Editing a nanobody against an archaeal HAD family phosphatase

Target, the HAD family phosphatase: MPVKAVIFDLDDTLVENRESFSSMRERYERRLREEGYPPPGEGPGLLEGVEELCRRIGDSRPMKLLEELEMERAETSSPGEGAEELLRWLKERGIKVGVVTRNSRRAALRALGPMADLVDVLLTRDDTEVVKPHPGQILRALEILGVRGEECVVVGDYVYDVEAARGAGCTAVCLGGRAKGDFNIERLEELKNLLQKI

Starting binder, a nanobody numbered sequentially along its chain: QVQLVETGGGLVQAGGSLRLSCAASGNTFGLSIMGWYRQAPGKQRELVAAIAVNGNTDYADSVQGRFTISRDNAKNAVYLQMNSLTPEDTAVYFCNAILAPIGRGAREEQYWGQGTQVTVSS

Predicted complex (target, then binder):
Amino acid sequence: MPVKAVIFDLDDTLVENRESFSSMRERYERRLREEGYPPPGEGPGLLEGVEELCRRIGDSRPMKLLEELEMERAETSSPGEGAEELLRWLKERGIKVGVVTRNSRRAALRALGPMADLVDVLLTRDDTEVVKPHPGQILRALEILGVRGEECVVVGDYVYDVEAARGAGCTAVCLGGRAKGDFNIERLEELKNLLQKI
Amino acid sequence: QVQLVETGGGLVQAGGSLRLSCAASGNTFGLSIMGWYRQAPGKQRELVAAIAVNGNTDYADSVQGRFTISRDNAKNAVYLQMNSLTPEDTAVYFCNAILAPIGRGAREEQYWGQGTQVTVSS
């Protein structure tokens, strides 16, 4: 089947973050404590813990603070090596481009910057009821783009991306070695050759 | 195209309550953040409250604790419960919706209702 769409993760895939996620998490937890809030709840990730906290205390401030920290992180991000060139290459060939992320919409748009003009659909935590590793964001993107899962490649750098891709019936491509995809690549530019072979 | 229709505005005495409703219709595929803005005479339109698909909310400082935004994703509707109203809340209230980008680029598409008048008498 010819590939008709590629859906990318944002952080450490299309953009490079100067600040690691663990550093941002530490800053978030410090600021949360400084404002007098309890720590985030237990969960598979920070986002889920913050959602639980907001429900438990009846206050959305912890989620607003997370968005602020995500914005700060996005302000120092830069395009990933070869990212803009790859997006243009895809658009020139009529391949649809999607982005799915656990980030807020504001932070995602800030991190994408001018690359947002090359993206056909952006689905953030603000746009869907569920986020990765649940396949729902990818399934929604497929629906919007008008393509089937077997016509789509999902590219990300983490196990959440691989799990979400497979749950949506898509080919999982992992950038780097942090997870095992159906294929692994070291640099985004390698995707061009991969798409021509599969 | 998306159409947004507000209902529930009107005249109320200070200290009273109103509930605004807004339903989206038309091509609502990709409907994302919904919310309420208001514009008083001679002032710029300002955010009152917004709510994401997942239920996360954002409120203007001036309404925090008095207003509650909610949404029904199945009906593509957003609601604003306004309690403890004061004359300073008098304004035209506009429903707002953002659609996830469809087609060219990740640019936001914003849609606005025609507005509903809320008047709070002293």
């Amino acid at each position: 089947m010819p590939v008709k769409a590629v859906i990318f993760d944002l952080d450490d895939t299309l953009v490079e973050n100067r600040e690691s996620f663990s550093s941002m998490r530490e800053r978030y937890e410090r600021r949360l404590r400084e404002e007098g809030y309890p720590p985030p709840g237990e969960g598979p990730g920070l986002l889920e813990g913050v959602e639980e906290l907001c429900r438990r205390i009846g206050d959305s401030r912890p989620m607003k603070l997370l968005e602020e920290l995500e914005m700060e992180r996005a302000e120092t991000s830069s395009p990933g090596e070869g990212a803009e060139e790859l997006l243009r290459w895809l658009k020139e060939r009529g391949i649809k481009v999607g982005v799915v992320t656990r980030n807020s919409r504001r932070a995602a748009l800030r991190a994408l910057g001018p690359m947002a003009d090359l993206v056909d659909v952006l689905l953030t935590r603000d746009d869907t009821e569920v986020v990765k590793p649940h396949p729902g964001q990818i399934l929604r993107a497929l629906e919007i783009l008008g393509v089937r899962g077997e016509e789509c490649v999902v590219v990300g750098d983490y196990v959440y991306d691989v799990e979400a891709a497979r749950g949506a019936g898509c080919t999982a491509v992992c950038l780097g070695g942090r997870a095992k995809g159906d294929f692994n690549i070291e640099r985004l530019e390698e995707l061009k050759n991969l798409l021509q072979k599969i | 195209q998306v159409q947004l229709v507000e209902t529930g505005g009107g005249l109320v005495q200070a200290g009273g309550s109103l509930r605004l409703s807004c339903a989206a219709s038309g091509n609502t595929f990709g409907l994302s953040i919904m919310g309420w803005y208001r514009q008083a005479p001679g002032k710029q339109r300002e955010l009152v409250a917004a709510i994401a698909v997942n239920g996360n909310t954002d409120y203007a400082d001036s309404v925090q604790g008095r207003f509650t935004i909610s949404r029904d994703n199945a009906k593509n509707a957003v609601y604003l419960q306004m309690n403890s109203l004061t004359p300073e809340d008098t304004a035209v209230y506009f429903c707002n919706a953002i659609l996830a980008p469809i087609g060219r680029g990740a640019r936001e598409e914003q849609y606005w209702g025609q507005g509903t008048q809320v008047t709070v008498s002293s």

Every structure and every effect on binding described here is a computed prediction, not a measurement.

1. The starting design is our first reference. Its D58, in CDR2, forms a salt bridge with the target's K64. True or false: D58→G would boost predicted affinity. Prediction: False; affinity falls sharply, and the mutant has no reliable binding pose. Glycine removes the charge pair and loosens the backbone, either of which could be responsible.

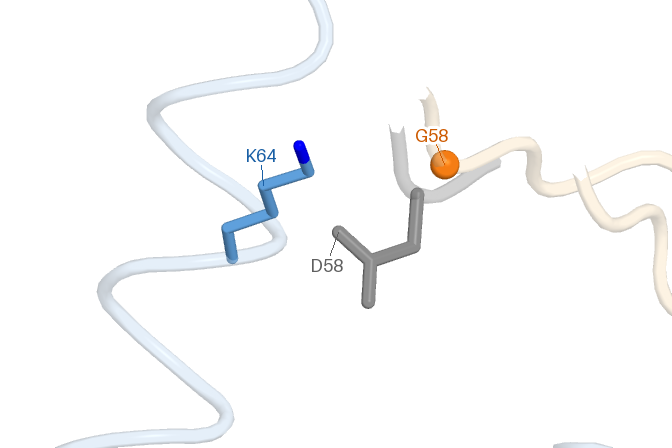
D58→G near the target's K64, with the old side chain gray, the new residue orange and the target blue. Here and below, any dashes link polar atoms that lie close in one sampled model; some don't hold up in repeat predictions, and the text doesn't count them.

2. F29 in CDR1 rests against the target's R140, E143 and I144, and A52 in CDR2 against its D126. Is the F29→S + A52→T mutant worse at binding than the reference? Prediction: No, it is better. S29 makes a backbone hydrogen bond to R140, and T52 stays against D126. Elsewhere, the binder's T57, L99 and A100 gain backbone hydrogen bonds with the target's K64, R105 and L122, while CDR3 gives up bonds to A116, D117 and V119. Small polar residues may suit these charged surroundings, though neither edit can be credited alone. This mutant becomes the reference.

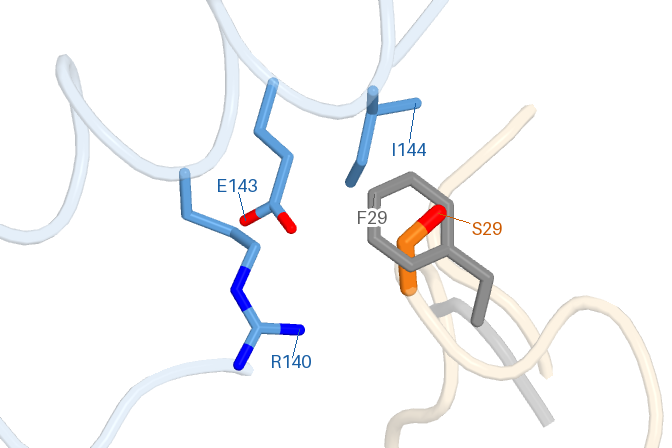
F29→S beside the target's R140, E143 and I144.

3. In CDR3, P101 grazes the target's D120, V121 and I144, while A106 lies against A116 and makes a backbone hydrogen bond to D117. Is P101→V + A106→Y harmful or helpful to the complex? Prediction: Neither; it is roughly neutral. V101 meets I144 and Y106 covers L109 and A116, but the binder's A100, G105 and E108 lose contacts. Gains and losses seem to cancel, and the reference stays.

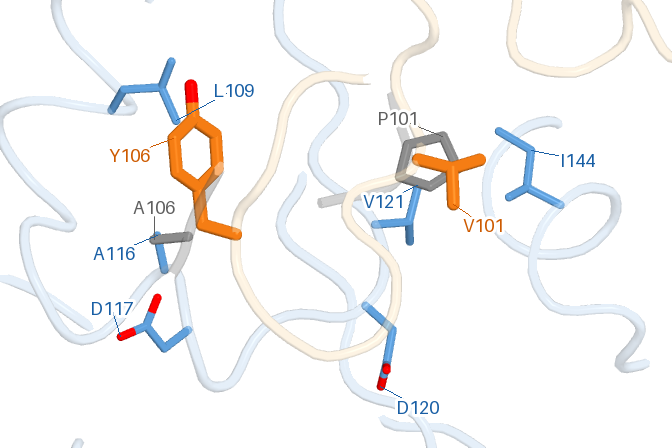
P101→V + A106→Y with the target's L109, A116, D117, D120, V121 and I144.

4. I33 in CDR1 touches the target's D126. V53 in CDR2 pairs backbones with D126 and lies along D127, T128 and E129. True or false: I33→S + V53→T would raise predicted affinity. Prediction: False; it drops steeply. T53 keeps valine's contacts and adds a hydrogen bond to the D127 backbone, but S33 has no lasting contact. CDR3 shifts too, with A100 leaving the target's L122 and L123. The extra bond apparently cannot make up for these losses.

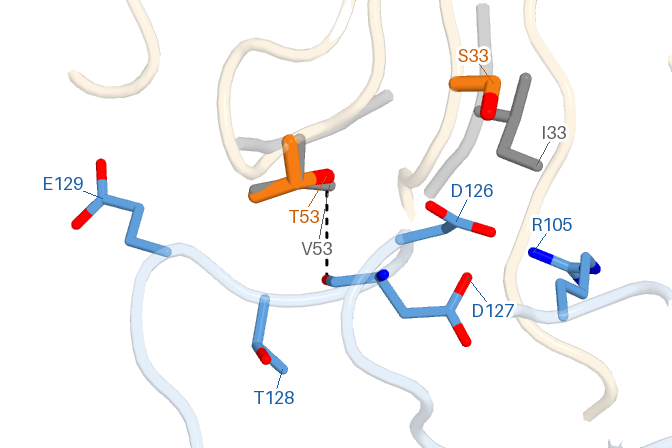
I33→S + V53→T with the target's R105 and D126 to E129.

5. In CDR3, I98 only brushes the target's R105, and G103 its D117. Does the I98→F + G103→P mutant bind worse than the reference? Prediction: Yes, far worse, with no dependable pose. A bulkier ring or a rigid proline may reshape the loop, so even residues with little contact can matter.

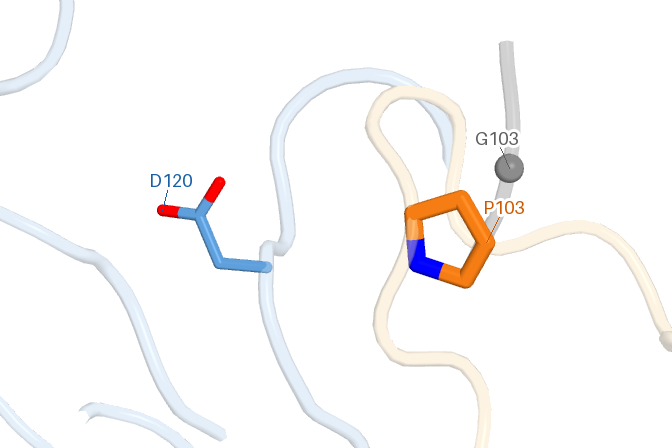
G103→P near the target's D120.

6. V53 holds the target's D126 to E129 stretch, and its neighbor N54 hydrogen-bonds to the backbone of the target's R125. Does V53→H + N54→Q harm or help the complex? Prediction: It is very harmful, and no convincing pose emerges. Both replacements are larger and may not fit where the two backbones come so close.

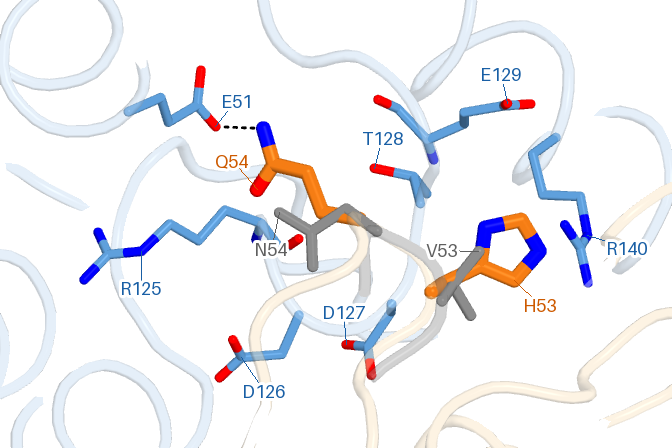
V53→H + N54→Q with the target's E51, R125 to E129 and R140.

7. S32 in CDR1 sits against the target's D127 and hydrogen-bonds to it. True or false: S32→Y would strengthen predicted binding. Prediction: False; binding is much weaker, and the mutant cannot be placed with confidence. Tyrosine also has a hydroxyl, but carries it on a long ring that probably has no room here.

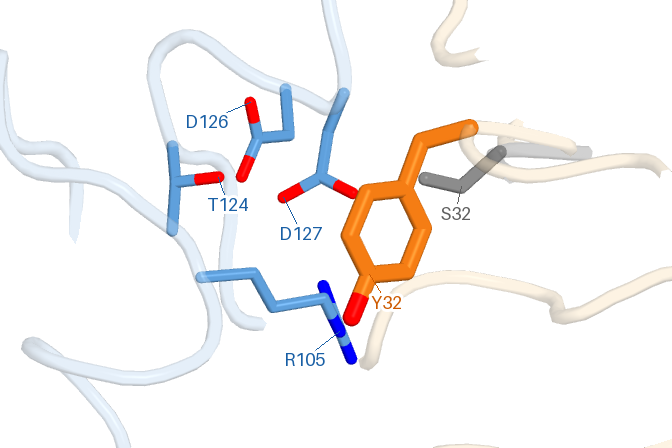
S32→Y laid onto the earlier design's pose, with the target's R105, T124, D126 and D127.

8. V53 lines the target's D126 to E129, and A106 contacts its A116 and D117. Is the V53→T + A106→G mutant a poorer binder than the reference? Prediction: Yes, much poorer, and its pose is uncertain. Both mutants carrying T53 fare badly, which suggests a preference for nonpolar valine, although each has a second edit that could be to blame.

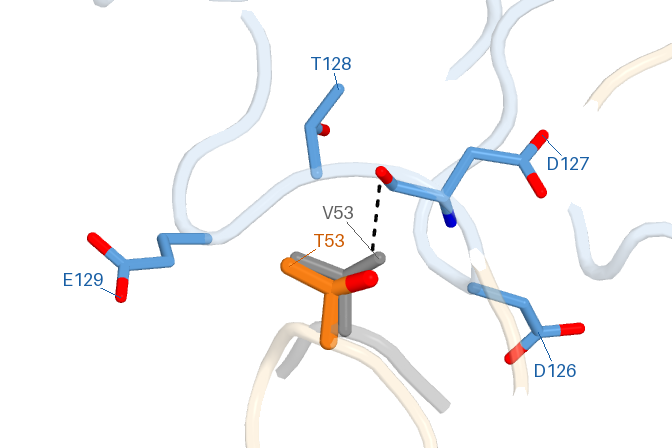
V53→T along the target's D126, D127, T128 and E129.

9. S29 makes a backbone hydrogen bond to the target's R140, and A106 sits by its A116 and D117. Is S29→V + A106→Y harmful or helpful? Prediction: Harmful. Y106 reaches L109, V119 and L122 and pairs backbones with A116 and V119, but V29 makes no consistent contact. Despite other new contacts, the binder's S32 lets go of D127 and its T57 loses the bond to K64. Those polar anchors may be worth more than the added packing.

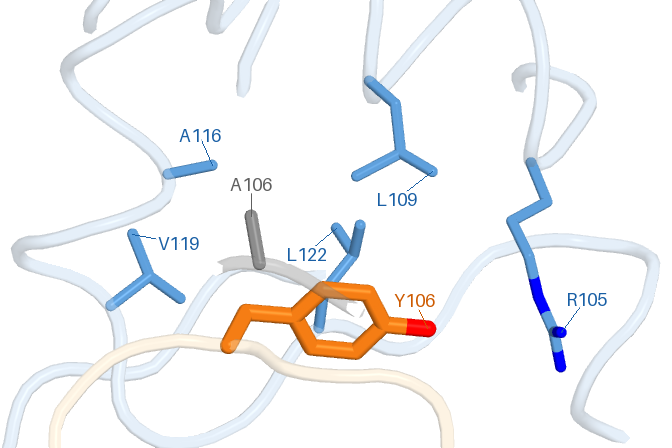
A106→Y, with the old binder laid onto the new pose, near the target's R105, L109, A116, V119 and L122.

10. P101 makes only glancing contact with the target's D120, V121 and I144. True or false: P101→E would improve predicted affinity. Prediction: True, affinity goes up. E101 settles against I144 without forming a salt bridge. Valine reached I144 too, so that contact does not readily explain the gain; a freer backbone combined with a water-friendly side chain may contribute. This mutant becomes the reference.

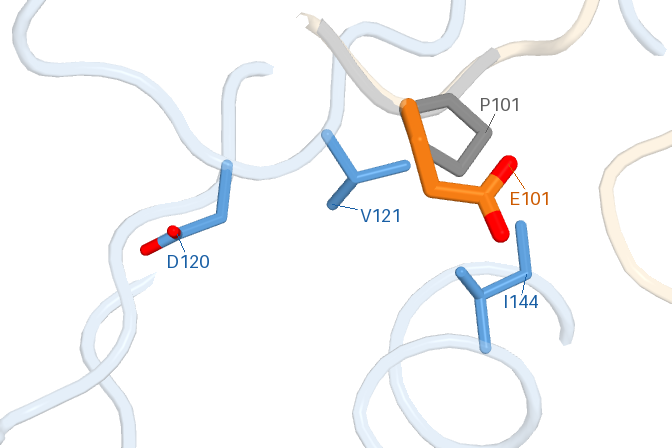
P101→E beside the target's D120, V121 and I144.

11. S32 still hydrogen-bonds to the target's D127. Is the S32→K mutant worse at binding than the new reference? Prediction: Yes, far worse, with no trustworthy pose. Lysine might seem a natural partner for aspartate, but together with the tyrosine result, this suggests that the site needs a short side chain.

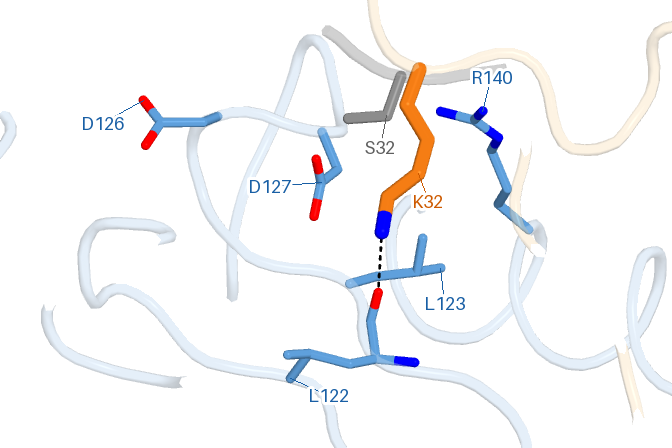
S32→K with the target's L122, L123, D126, D127 and R140.

12. N56 in CDR2 skims the target's M63 and D126, while A106 rests on its A116 and D117, with a backbone hydrogen bond to the latter. Is N56→V + A106→Y bad or good for the complex? Prediction: Bad. V56 lies against M63 and K64, and Y106 keeps alanine's contacts, so the contacts leave the decline unexplained. None of the three mutants with Y106 beats its reference.

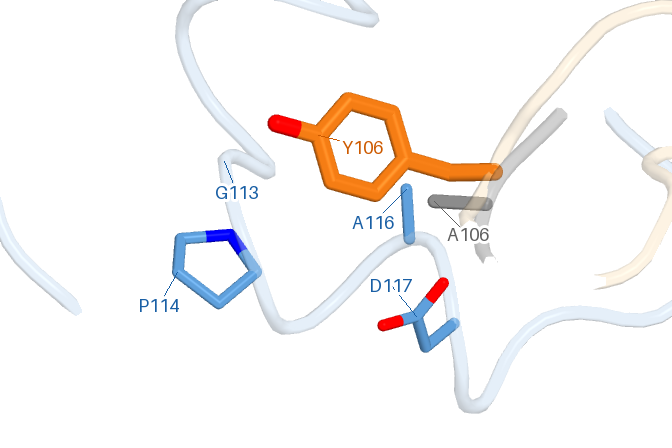
A106→Y near the target's G113, P114, A116 and D117.

13. In CDR3, L99 makes a backbone hydrogen bond to the target's R105, and G103 barely reaches its D117. True or false: L99→S + G103→V would tighten predicted binding. Prediction: False; binding weakens. S99 keeps the bond, but V103 finds no stable partner, and the binder's S29, T57 and A106 each lose a contact. As with proline earlier, the loop may miss glycine's flexibility, though losing leucine could also matter.

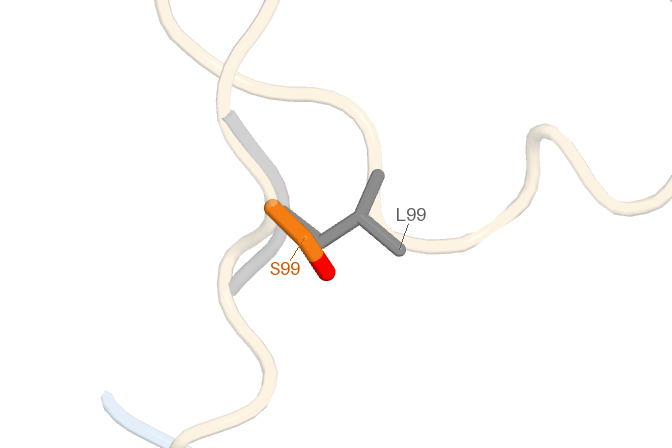
L99→S, with no target residue close enough to be drawn.

14. N54 hydrogen-bonds to the backbone of the target's R125. Does the N54→D mutant bind less well than the reference? Prediction: Yes, much less well, and no clear pose is found. Aspartate is nearly the same shape, but it cannot donate a side-chain hydrogen bond and brings negative charge toward the target's D126, D127 and E129. Either could explain the loss.

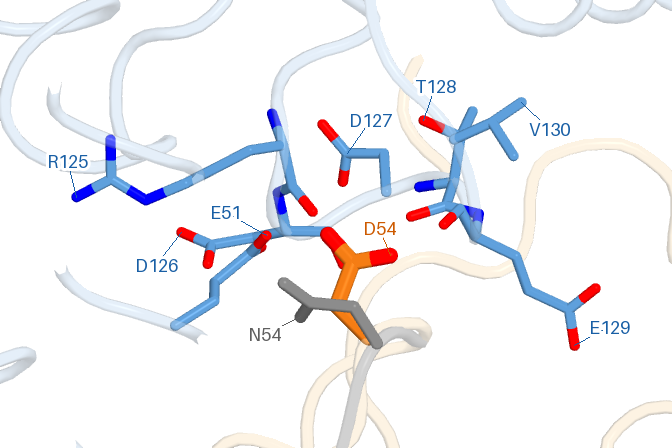
N54→D laid onto the earlier design's pose, with the target's E51 and R125 to V130.

15. In CDR3, A100 pairs backbones with the target's L122 and touches L123, while I102 pairs backbones with D120 and nestles against V119 and L122. Is A100→L + I102→M harmful or helpful? Prediction: Very harmful, leaving the pose unresolved. Both replacements are hydrophobic, so shape is the likelier problem: longer side chains may push the paired backbones apart.

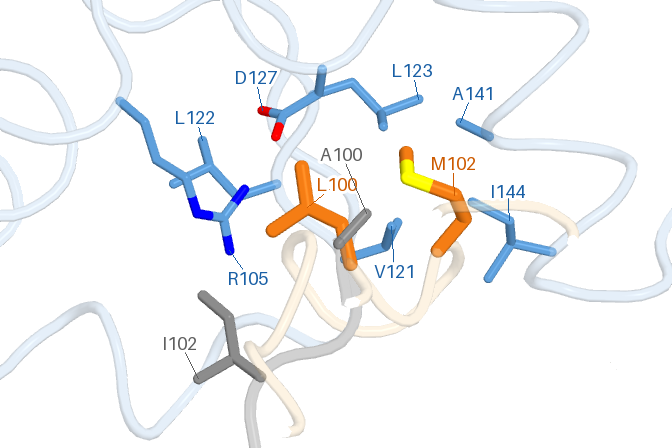
A100→L + I102→M laid onto the earlier design's pose, with the target's R105, V121 to L123, D127, A141 and I144.

16. In CDR2, T52 touches the target's D126, and T57 makes a backbone hydrogen bond to its K64. True or false: T52→K + T57→Y would increase predicted affinity. Prediction: False; affinity goes down. K52 forms salt bridges with the target's E67 and D126, but Y57 merely grazes S60 and K64, and the binder's G105 and A106 lose contacts with A116 and D117. The new charge pairs seem not to repay those losses.

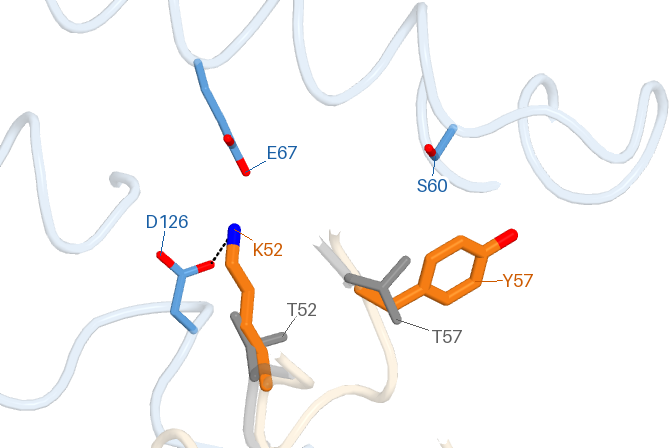
T52→K + T57→Y with the target's S60, E67 and D126.

17. I33 lightly touches the target's R105 and D126, and I102 fits against its V119 and L122 while bonding to the D120 backbone. Is the I33→E + I102→T mutant worse at binding than the reference? Prediction: Yes, far worse, without a credible pose. Glutamate may be repelled by D126, and threonine offers less nonpolar surface to V119 and L122; the two effects cannot be separated.

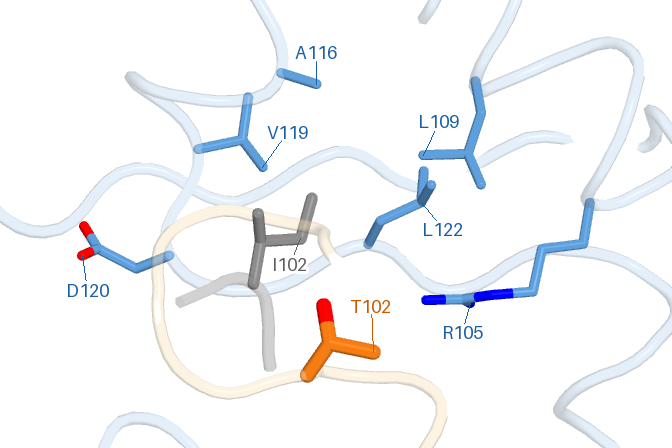
I102→T with the target's R105, L109, A116, V119, D120 and L122.

18. T52 lies against the target's D126, and E101 against its I144. Does T52→A + E101→I harm or help the complex? Prediction: It harms it. A52 and I101 keep those contacts, while the binder's A106 loses its packing on the target's A116 and D117. Polar residues may suit these two positions, but the contacts do not show which edit matters.

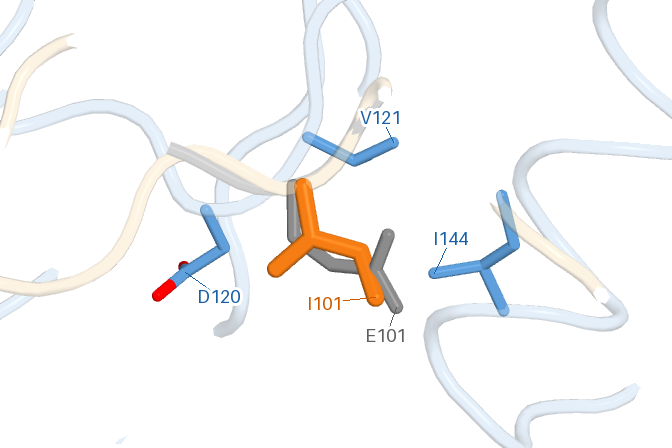
E101→I beside the target's D120, V121 and I144.

The best design is mutant 10, which carries F29→S + A52→T + P101→E. It is predicted to bind far better than the start, with moderate confidence in the modelled interface.

Final binder: QVQLVETGGGLVQAGGSLRLSCAASGNTSGLSIMGWYRQAPGKQRELVAAITVNGNTDYADSVQGRFTISRDNAKNAVYLQMNSLTPEDTAVYFCNAILAEIGRGAREEQYWGQGTQVTVSS

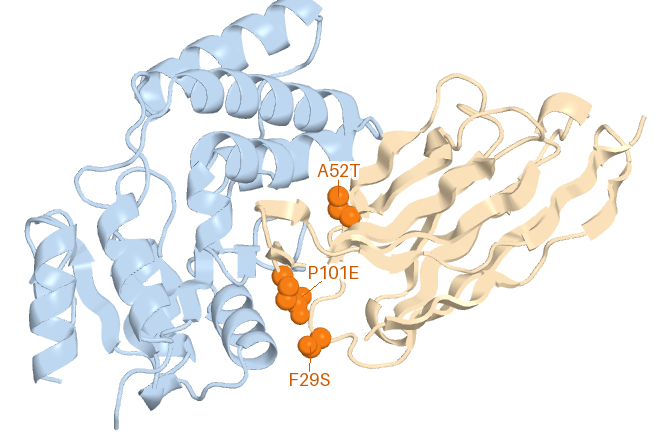
The whole final complex, with the target pale blue, the binder pale orange and the side chains that differ from the start as orange spheres.

The predictions favor a close fit to the target's R125 to E129 loop. On the binder, that means a short hydrogen-bonding S32 for D127, a compact nonpolar V53 pairing backbones with D126, and a neutral amide at N54 for the R125 backbone. Framework residue N73 adds a hydrogen bond to E129.

Along the target's V119 to L123, they favor backbone pairing by a small A100 and a branched, hydrophobic I102, with G103 left flexible. Around the edges, they favor the polar S29 by the target's R140, T52 by D126 and E101 by I144. Only the last of these is supported by a single edit.

The clearest things to avoid, according to the predictions, are a large side chain at binder position 32, an acid at 54 and, at least in the starting design, glycine at 58. Paired edits also argue for keeping I33 and for caution about adding bulk to CDR3. An extra salt bridge or more packing brings no predicted benefit in the mutants that lose existing hydrogen bonds along the way.